A nanobody against ribulose-phosphate 3-epimerase

A leucine stands out from a helix on the surface of ribulose-phosphate 3-epimerase from the Patescibacteria group, and several side chains of a nanobody gather around it. Beside it lie loops that offer acidic side chains and exposed backbone.

The target sequence is: MEVIPAIIPKSYEDLRQKISLVKDFSHFVQIDITDGIFVSSTSWPYSDSVWSEGIFLDMPFCNECNFEFDLMIQDPEKTINDWIMEGASKIVVHVESTDNLELLIAELKEKKIEVGLAFNIETPFDLYSHLLDKADFIQLMGIEKIGFQGQAFSEKIFEKIADLRKRKPDVIMSVDGGVNLENAKRLKEAGVNRVAVGSAVFGSKDIKETIEQFKKI

The starting binder is: EVQLVESGGGLVQAGGSLRLSCAASGFTYRRLILTWYRQAPGKEREWVAAILSPTVLTYADSVKGRFTISRDNSKNTVYLQMNSLKPEDTAVYYCNVYALERGVIVKAYWGQGTQVTVSS

A model of the two together, with the target as the first chain:
């Protein structure tokens, strides 16, 4: 099972500290960005007054780690070049967040950024059926209230996993939200390729060992 | 509070046209996805078309090029213009609206449906 440590950064320093805990054990770190508009929570950089003035900081450890940005922000096309400039290797776009999804996907692929499309539990694949093949992977949210860590894993995800696999037998499928060692085995058996894991990694007694246990699933 | 009332169904010969209407009232949400679904006898409900936003319209492959979804904001009405109708388009057509808050579908609203019958 591919495992990606996921961080909702409270500040630049929080971001730096959490990356430092996992950078030696994972090629990628997912950075969950929330703007207080698309979801009610606000992460770095939207919680930081320096960012609101258009000043960018280099990502912590940017020469040692690859970044996937999960953009839980309204109209991400308005700032997409900033995320690319931050050195994103992968960008996850929530399908519900923009009216310009197809153009945004095309722009990211032209710039050779790997594109994930994220779906909330209740969002039907039908509404975006022609775009499922244009993404490099599909991310399914395993929690109903996105933008917060520590949310309860929703069993509804298994119906959504089965539906996606029926529509797209070969799609690379990622699950984010509420993932732990117990449910990760069930997710793999259901056909999930990748998991994004927050509190089960960062709240563990041994981060290295926990990451290795996810990899062995 | 929220009401969806479909009209415009009926019997039509193959190759003909119909325009379905859905009168919508009582919505207070800022973001809505306006849809049409259909259900033929003995089959599962099937998505037909959606207005994802004022500028983004999407269609099922089976109806693309023949059906057009639209909205008249002055009458608060959603339409489905159905051209070049085929017997396989025979179904009950449902107006459906997804209400969104902060990127999450918080409620789905359904009309009672209107019958469309296409004779050969």
């Amino acid at each position: 099972m591919e495992v990606i440590p996921a961080i909702i950064p409270k500040s630049y320093e929080d971001l730096r500290q959490k990356i430092s805990l996992v950078k030696d054990f994972s090629h990628f770190v997912q950075i969950d960005i929330t703007d207080g508009i698309f979801v009610s929570s606000t992460s770095w950089p939207y919680s930081d007054s320096v960012w609101s003035e258009g000043i960018f900081l280099d990502m912590p450890f940017c020469n040692e780690c690859n970044f996937e940005f999960d953009l839980m922000i309204q109209d991400p096309e308005k700032t997409i070049n900033d995320w690319i400039m931050e050195g994103a290797s992968k960008i996850v776009v929530h399908v519900e967040s923009t009216d310009n999804l197809e153009l945004l996907i095309a722009e990211l692929k032209e710039k050779k950024i790997e594109v994930g499309l994220a779906f909330n539990i209740e969002t039907p694949f039908d509404l975006y059926s022609h775009l499922l093949d244009k993404a490099d992977f599909i991310q399914l949210m395993g929690i109903e209230k996105i933008g917060f860590q520590g949310q309860a894993f929703s069993e509804k995800i298994f119906e959504k996993i089965a539906d996606l696999r029926k529509r797209k037998p070969d799609v690379i499928m990622s699950v984010d939200g509420g993932v732990n060692l117990e449910n990760a085995k069930r997710l793999k058996e259901a056909g999930v390729n990748r998991v994004a894991v927050g509190s089960a990694v960062f709240g563990s007694k041994d981060i290295k060992e926990t990451i290795e246990q996810f990899k062995k699933i | 509070e929220v009401q969806l009332v479909e009209s415009g169904g009926g019997l039509v010969q193959a190759g003909g046209s119909l325009r379905l209407s859905c009168a919508a009232s009582g919505f207070t949400y800022r973001r809505l996805i306006l849809t049409w679904y259909r259900q033929a006898p003995g089959k599962e409900r099937e998505w037909v078309a959606a207005i994802l936003s004022p500028t983004v319209l999407t269609y099922a492959d089976s109806v693309k090029g023949r059906f057009t979804i639209s909205r008249d904001n002055s009458k608060n009405t959603v339409y489905l213009q159905m051209n070049s109708l085929k017997p396989e388009d025979t179904a009950v057509y449902y107006c459906n609206v997804y209400a969104l808050e902060r990127g999450v579908i918080v409620k789905a609203y359904w009309g009672q449906g209107t019958q469309v019958t296409v004779s050969s």

All structures and outcomes here come from computation, and none from experiment. Residues are numbered sequentially along each chain, not by an antibody scheme.

The leucine is the target's Leu127, met by the binder's Ile33, Trp47, Leu52 and Tyr98, while the binder's CDR3 loop reaches toward the neighbouring target loops. Each round alters the working design, meaning the best so far, which at first is the starting binder.

Round 1 changes the binder's leucine 52 to tryptophan and glycine 103 to isoleucine. Leu52, in CDR2, rests against target Leu127 and Tyr128, and the backbone of Gly103, in CDR3, hydrogen-bonds to target Asn120. With this pair, predicted binding gets much worse. No reliable pose emerges. Added bulk may crowd either site, but the effects cannot be separated.

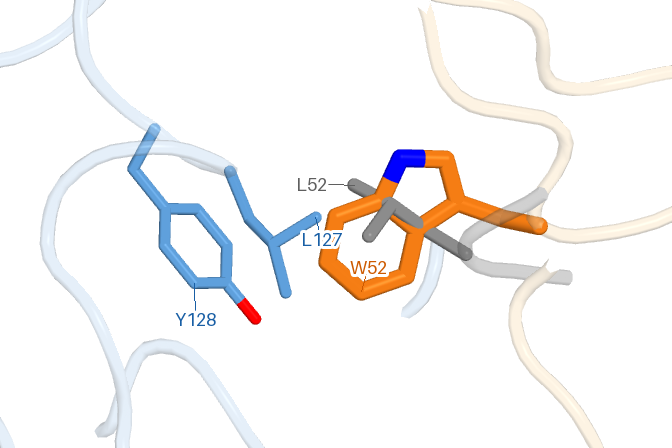
Leucine 52 to tryptophan beside target Leu127 and Tyr128, with the old side chain gray, the new one orange and target residues blue. In every panel, a dashed line is a polar contact in that particular model; the discussion ignores those that don't recur across predictions.

Round 2 changes isoleucine 33 to lysine and isoleucine 105 to tryptophan. Ile33, in CDR1, touches target Leu127, and Ile105, in CDR3, lies against target Glu122 and Thr123. In this variant, the binder's modelled hold is far weaker. Its placement is uncertain; a charge beside the leucine or an oversized ring could be responsible.

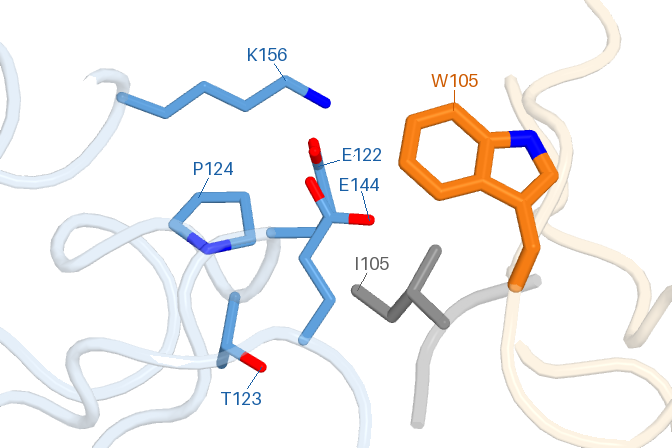
Isoleucine 105 to tryptophan near target Glu122, Thr123 and Pro124.

Round 3 changes leucine 52 to tyrosine, threonine 58 to phenylalanine, arginine 102 to leucine and isoleucine 105 to asparagine. Leu52 and Ile105 sit as described. Thr58, in CDR2, grazes target Leu127 and His130, while Arg102, in CDR3, hydrogen-bonds to the target backbone at Gly36 and Ile37 and touches Ser40. Predicted affinity afterward is sharply reduced. Without a trustworthy pose, no single cause can be assigned.

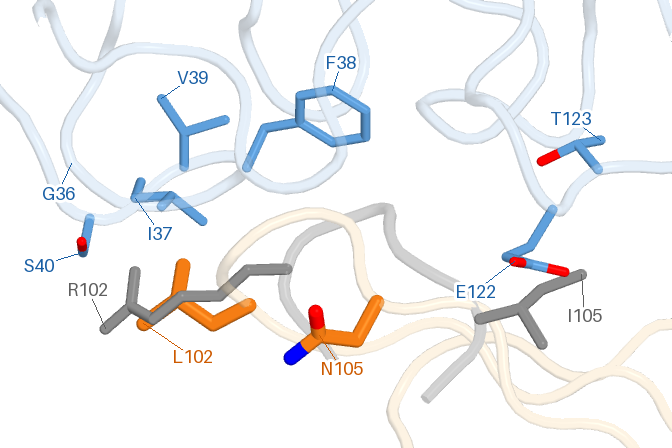
Arginine 102 to leucine and isoleucine 105 to asparagine, with target Gly36 through Ser40, Glu122 and Thr123.

Round 4 changes only threonine 58 to asparagine, at the fringe of target Leu127 and His130. This binder is expected to bind more loosely, and its contacts are unresolved. Asparagine is more polar and lacks threonine's methyl group, which may suit this edge of the helix less well.

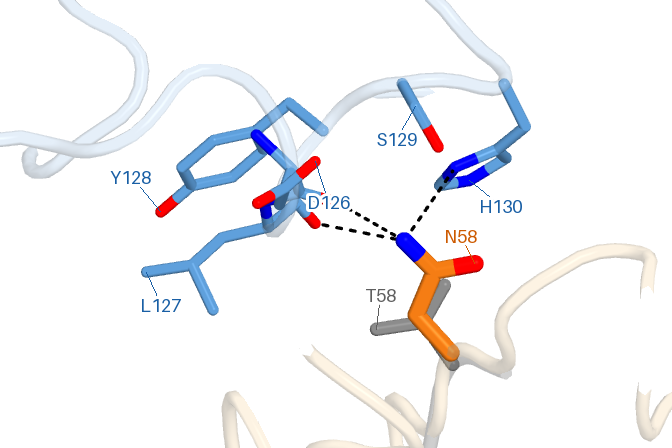
Threonine 58 to asparagine beside target Asp126 through His130.

Round 5 changes leucine 52 to asparagine, replacing the side chain that covers target Leu127 and Tyr128. Here computed binding gets much worse, and the binder finds no settled position. The two residues are similar in size, so the likely cost is placing a polar amide against a nonpolar surface.

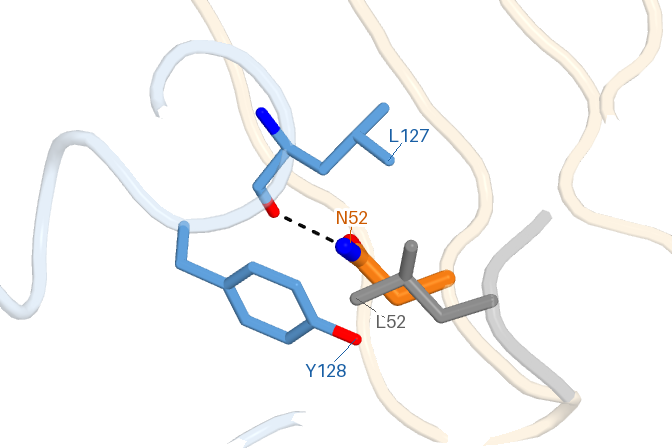
Leucine 52 to asparagine beside target Leu127 and Tyr128.

Round 6 changes valine 56 to arginine and valine 104 to isoleucine. Val56, in CDR2, leans on target Asp99, and Val104, in CDR3, brushes target Asn120 and Glu144. In this variant, the predicted hold is far weaker. Arginine could in principle pair with the aspartate, but no dependable structure shows this or explains the loss.

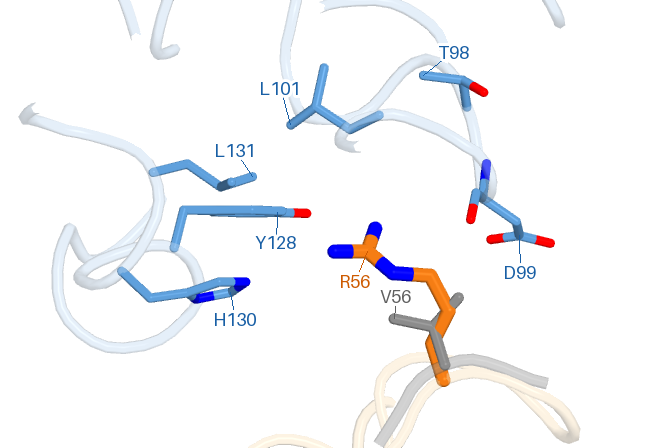
Valine 56 to arginine near target Thr98, Asp99 and Tyr128.

Round 7 changes glycine 103 to proline, where the binder's backbone bonds to target Asn120. Modelled affinity after this substitution is greatly reduced, and the pose is unclear. Proline removes the backbone amide hydrogen and restricts the chain, so the loop probably loses a bond or a shape it needs.

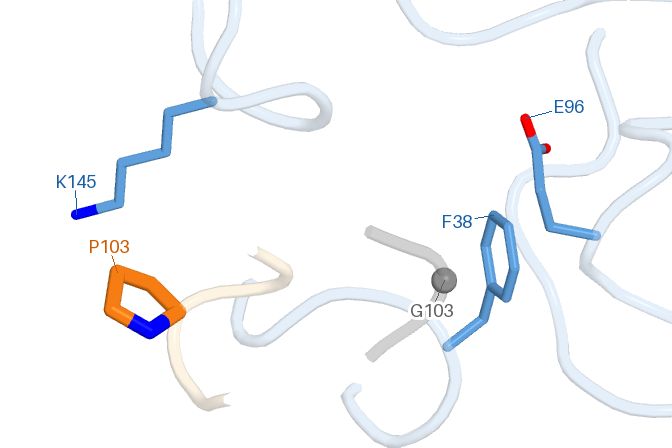
Glycine 103 to proline near target Phe38, Glu96 and Lys145.

Round 8 changes serine 53 to lysine and threonine 58 to tryptophan. Both old residues make glancing contacts from CDR2, the serine with target Asp99 and the threonine with target Leu127 and His130. This binder is predicted to bind far more loosely. No convincing arrangement appears, perhaps because one or both larger side chains lack room.

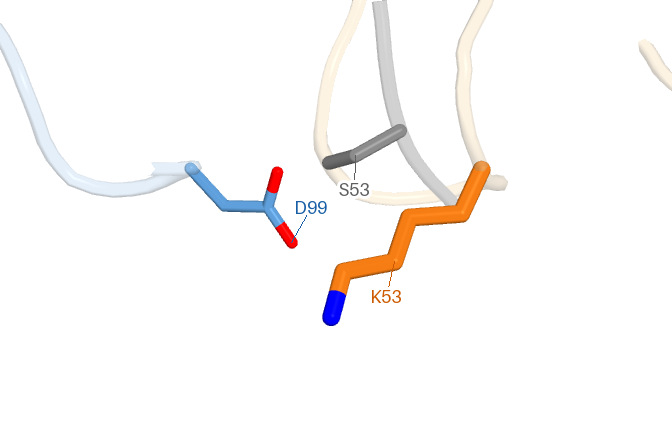
Serine 53 to lysine beside target Asp99.

Round 9 changes leucine 52 to tyrosine and isoleucine 105 to serine, the former facing target Leu127 and Tyr128, the latter target Glu122 and Thr123. When it comes to this pair, computed binding gets much worse, with no reliable contacts to read. Every aromatic tried at position 52 accompanies a large loss, which suggests a poor fit, although none is tested alone.

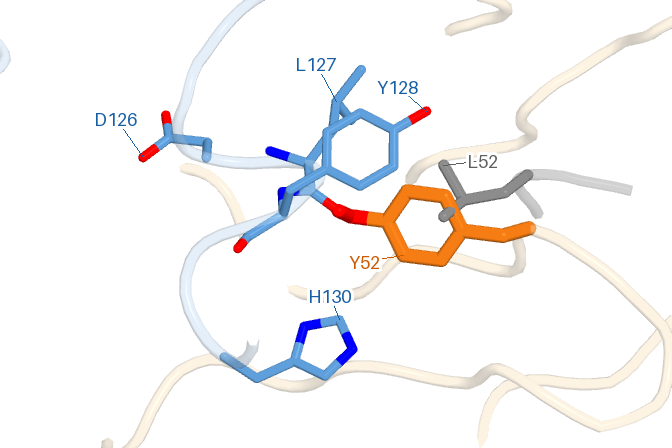
Leucine 52 to tyrosine near target Asp126, Leu127, Tyr128 and His130.

Round 10 changes arginine 102 to glutamine. The arginine bonds to the target backbone at Gly36 and Ile37 and rests on Ser40. In the glutamine variant, the modelled hold is stronger, and it becomes the working design. Gln102 keeps the contact with target Ser40 but loses the hydrogen bonds, so its contacts do not explain the gain. A shorter, neutral side chain may be easier to shield from water.

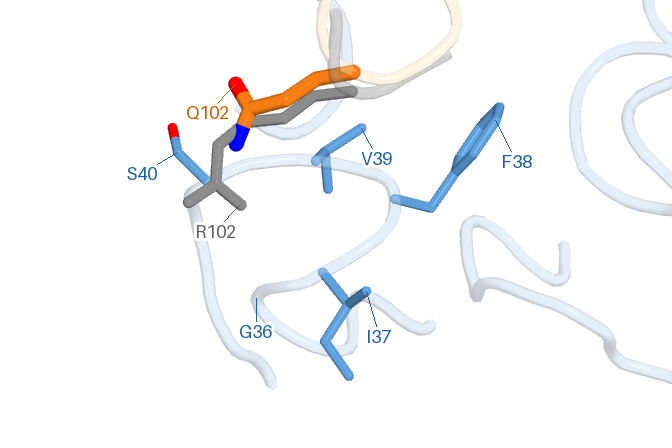
Arginine 102 to glutamine beside target Gly36 through Ser40.

Round 11 changes threonine 58 to valine, glycine 103 to serine, isoleucine 105 to glycine and valine 106 to leucine. Thr58 skims target Leu127 and His130, Gly103 bonds to target Asn120, Ile105 now rests on target Glu122, and Val106 has no steady partner. Predicted affinity afterward is improved, and all four substitutions are carried forward.

Val58 settles against target His130. Ser103 forms backbone-to-backbone hydrogen bonds with target Phe38 and Ile146, bonds to the backbone and side chain of target Ser40, and touches target Val39 and Lys145. Gly105 only grazes target Glu96 and Asn120, while Leu106 meets target Glu96 and Thr123. Elsewhere, the binder's Gln102 bonds to the backbone of target Gly36. At target Asp99, the binder's Arg31 gains a salt bridge, Ser53 trades a hydrogen bond for packing, and Val56 loses contact. CDR3 appears to reseat itself, perhaps helped by the flexible glycine, though this round isolates no substitution.

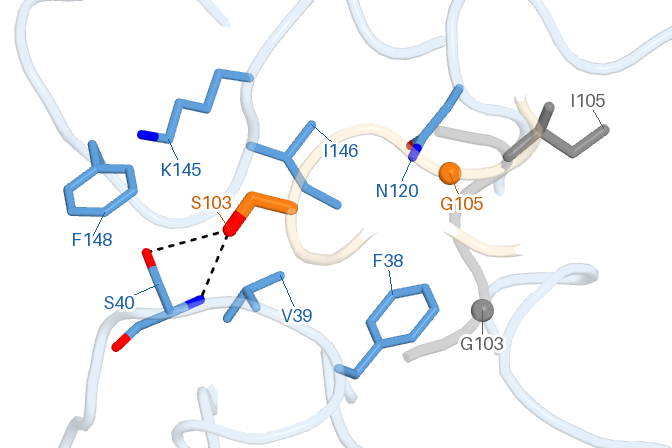
Glycine 103 to serine and isoleucine 105 to glycine near target Phe38, Ser40, Asn120 and Ile146.

Round 12 changes valine 58 to threonine and serine 103 to glycine. The valine touches target His130, and the serine bridges the target loops bearing Phe38 and Ile146. This binder is expected to bind far more loosely than the working design. Thr58 scarcely reaches the histidine, and Gly103 keeps only the backbone bonds to target Phe38 and Ile146. Lost packing and lost bonds to target Ser40 plausibly account for the drop.

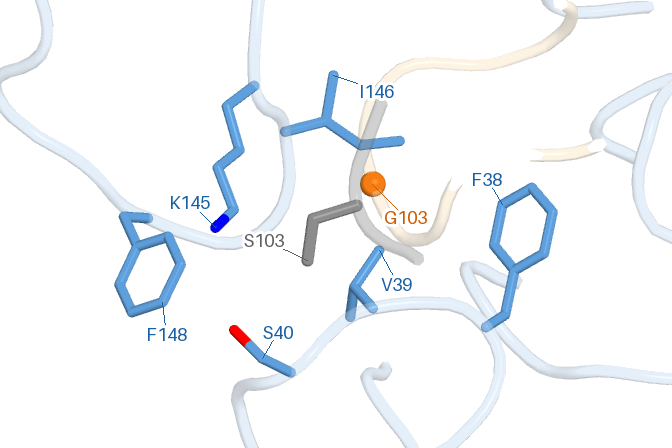
Serine 103 to glycine near target Phe38, Ser40 and Ile146.

Round 13 changes serine 53 to asparagine, tyrosine 98 to histidine, serine 103 to phenylalanine and leucine 106 to aspartate. Ser53 touches target Asp99, Tyr98 covers target Pro124 and Leu127, Ser103 bridges the loops, and Leu106 lies on target Glu96 and Thr123. With these together, predicted binding gets much worse, and no credible pose remains. A ring in the serine's niche and an acid beside a glutamate are both possible causes.

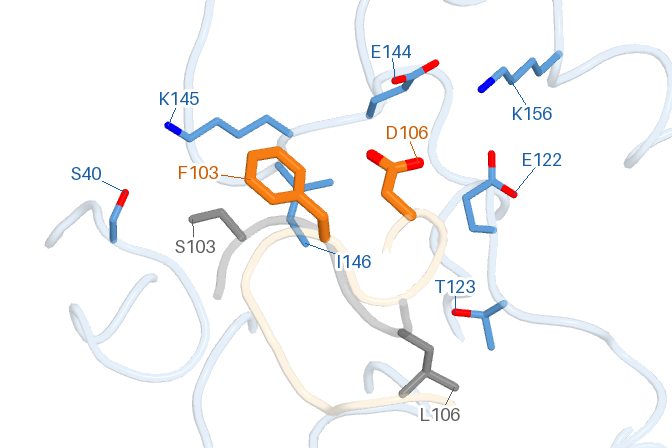
Serine 103 to phenylalanine and leucine 106 to aspartate near target Ser40, Glu122, Thr123 and Lys145.

Round 14 changes serine 103 to glycine alone, at the residue bonded to target Phe38, Ser40 and Ile146. In this variant, the computed hold is weaker. The backbone bonds to target Phe38 and Ile146 survive, but contacts with Val39, Ser40 and Lys145 vanish, and the binder's Val58 slips from target His130. Serine thus seems to anchor the loop. The loss is milder than in round 12, suggesting that Val58 also contributes.

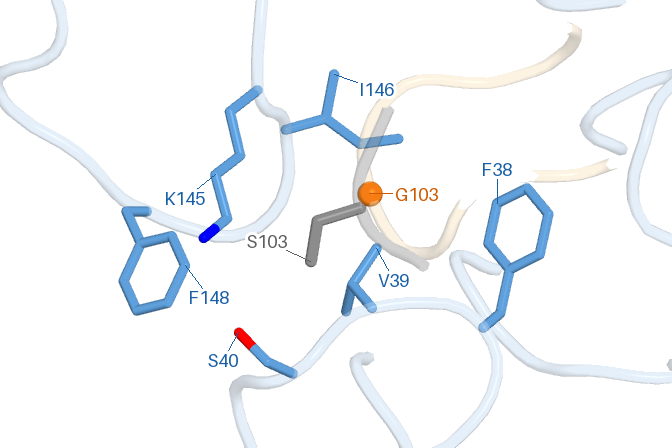
Serine 103 to glycine beside target Val39, Ser40 and Lys145.

Round 15 changes leucine 52 to valine and leucine 100 to valine. Leu52 covers target Leu127 and Tyr128, and Leu100, in CDR3, touches target Phe38. Modelled affinity afterward is improved, and both substitutions are kept. Val52 retains the same partners, whereas Val100 leaves the phenylalanine and merely brushes target Glu96. The contacts offer no clear explanation, though smaller side chains may let the loops sit more comfortably.

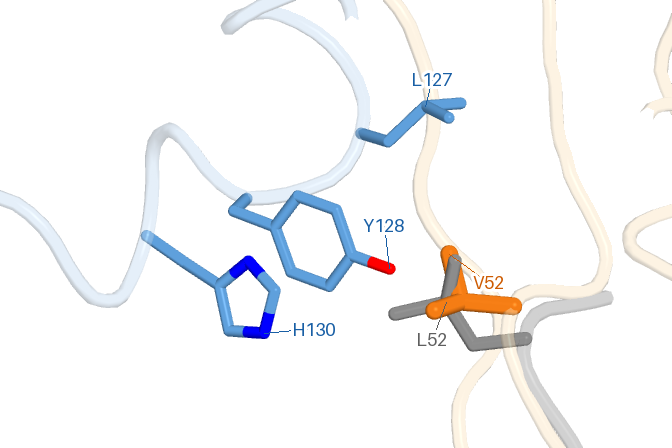
Leucine 52 to valine beside target Leu127, Tyr128 and His130.

The best design overall carries Val52, Val58, Val100, Gln102, Ser103, Gly105 and Leu106. It is predicted to bind far better than the starting binder, with moderate confidence in its interface.

Its sequence is: EVQLVESGGGLVQAGGSLRLSCAASGFTYRRLILTWYRQAPGKEREWVAAIVSPTVLVYADSVKGRFTISRDNSKNTVYLQMNSLKPEDTAVYYCNVYAVEQSVGLKAYWGQGTQVTVSS

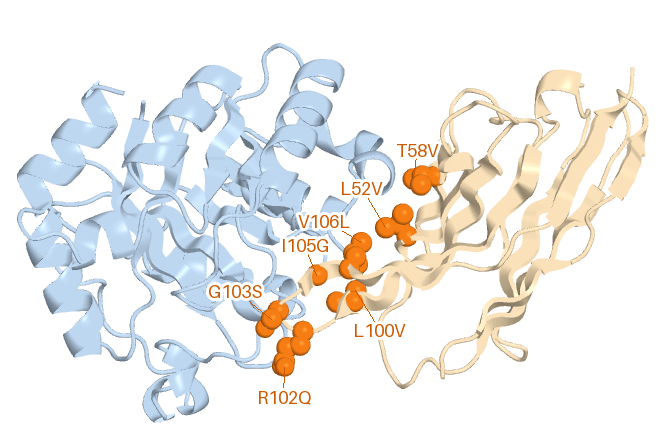
The final complex, with the target pale blue, the binder pale orange and side chains that differ from the start as orange spheres.

The predictions favor a binder that surrounds target Leu127 with nonpolar surface, using Ile33, Tyr98 and a compact aliphatic residue at 52, with Trp47 against target Asp126. At binder position 58 they lean toward valine. In CDR3 they favor serine at 103, bonded between the target loops, and glutamine over arginine at 102. Gly105 and Leu106 are supported only as part of a group, and Val100 only alongside Val52. The binder's Val104 backbone bonds to target Asn120, its Ser53 rests on target Asp99, and its Arg31 pairs with target Asp75 and Asp99.

The clearest things to avoid in the binder are asparagine at 52 or 58, proline at 103, and a return to glycine there. Aromatics at 52 or 58, bulk at 103 or 105, and new charges at 33, 53, 56 or 106 also look unfavorable, though each appears only in combination with other substitutions.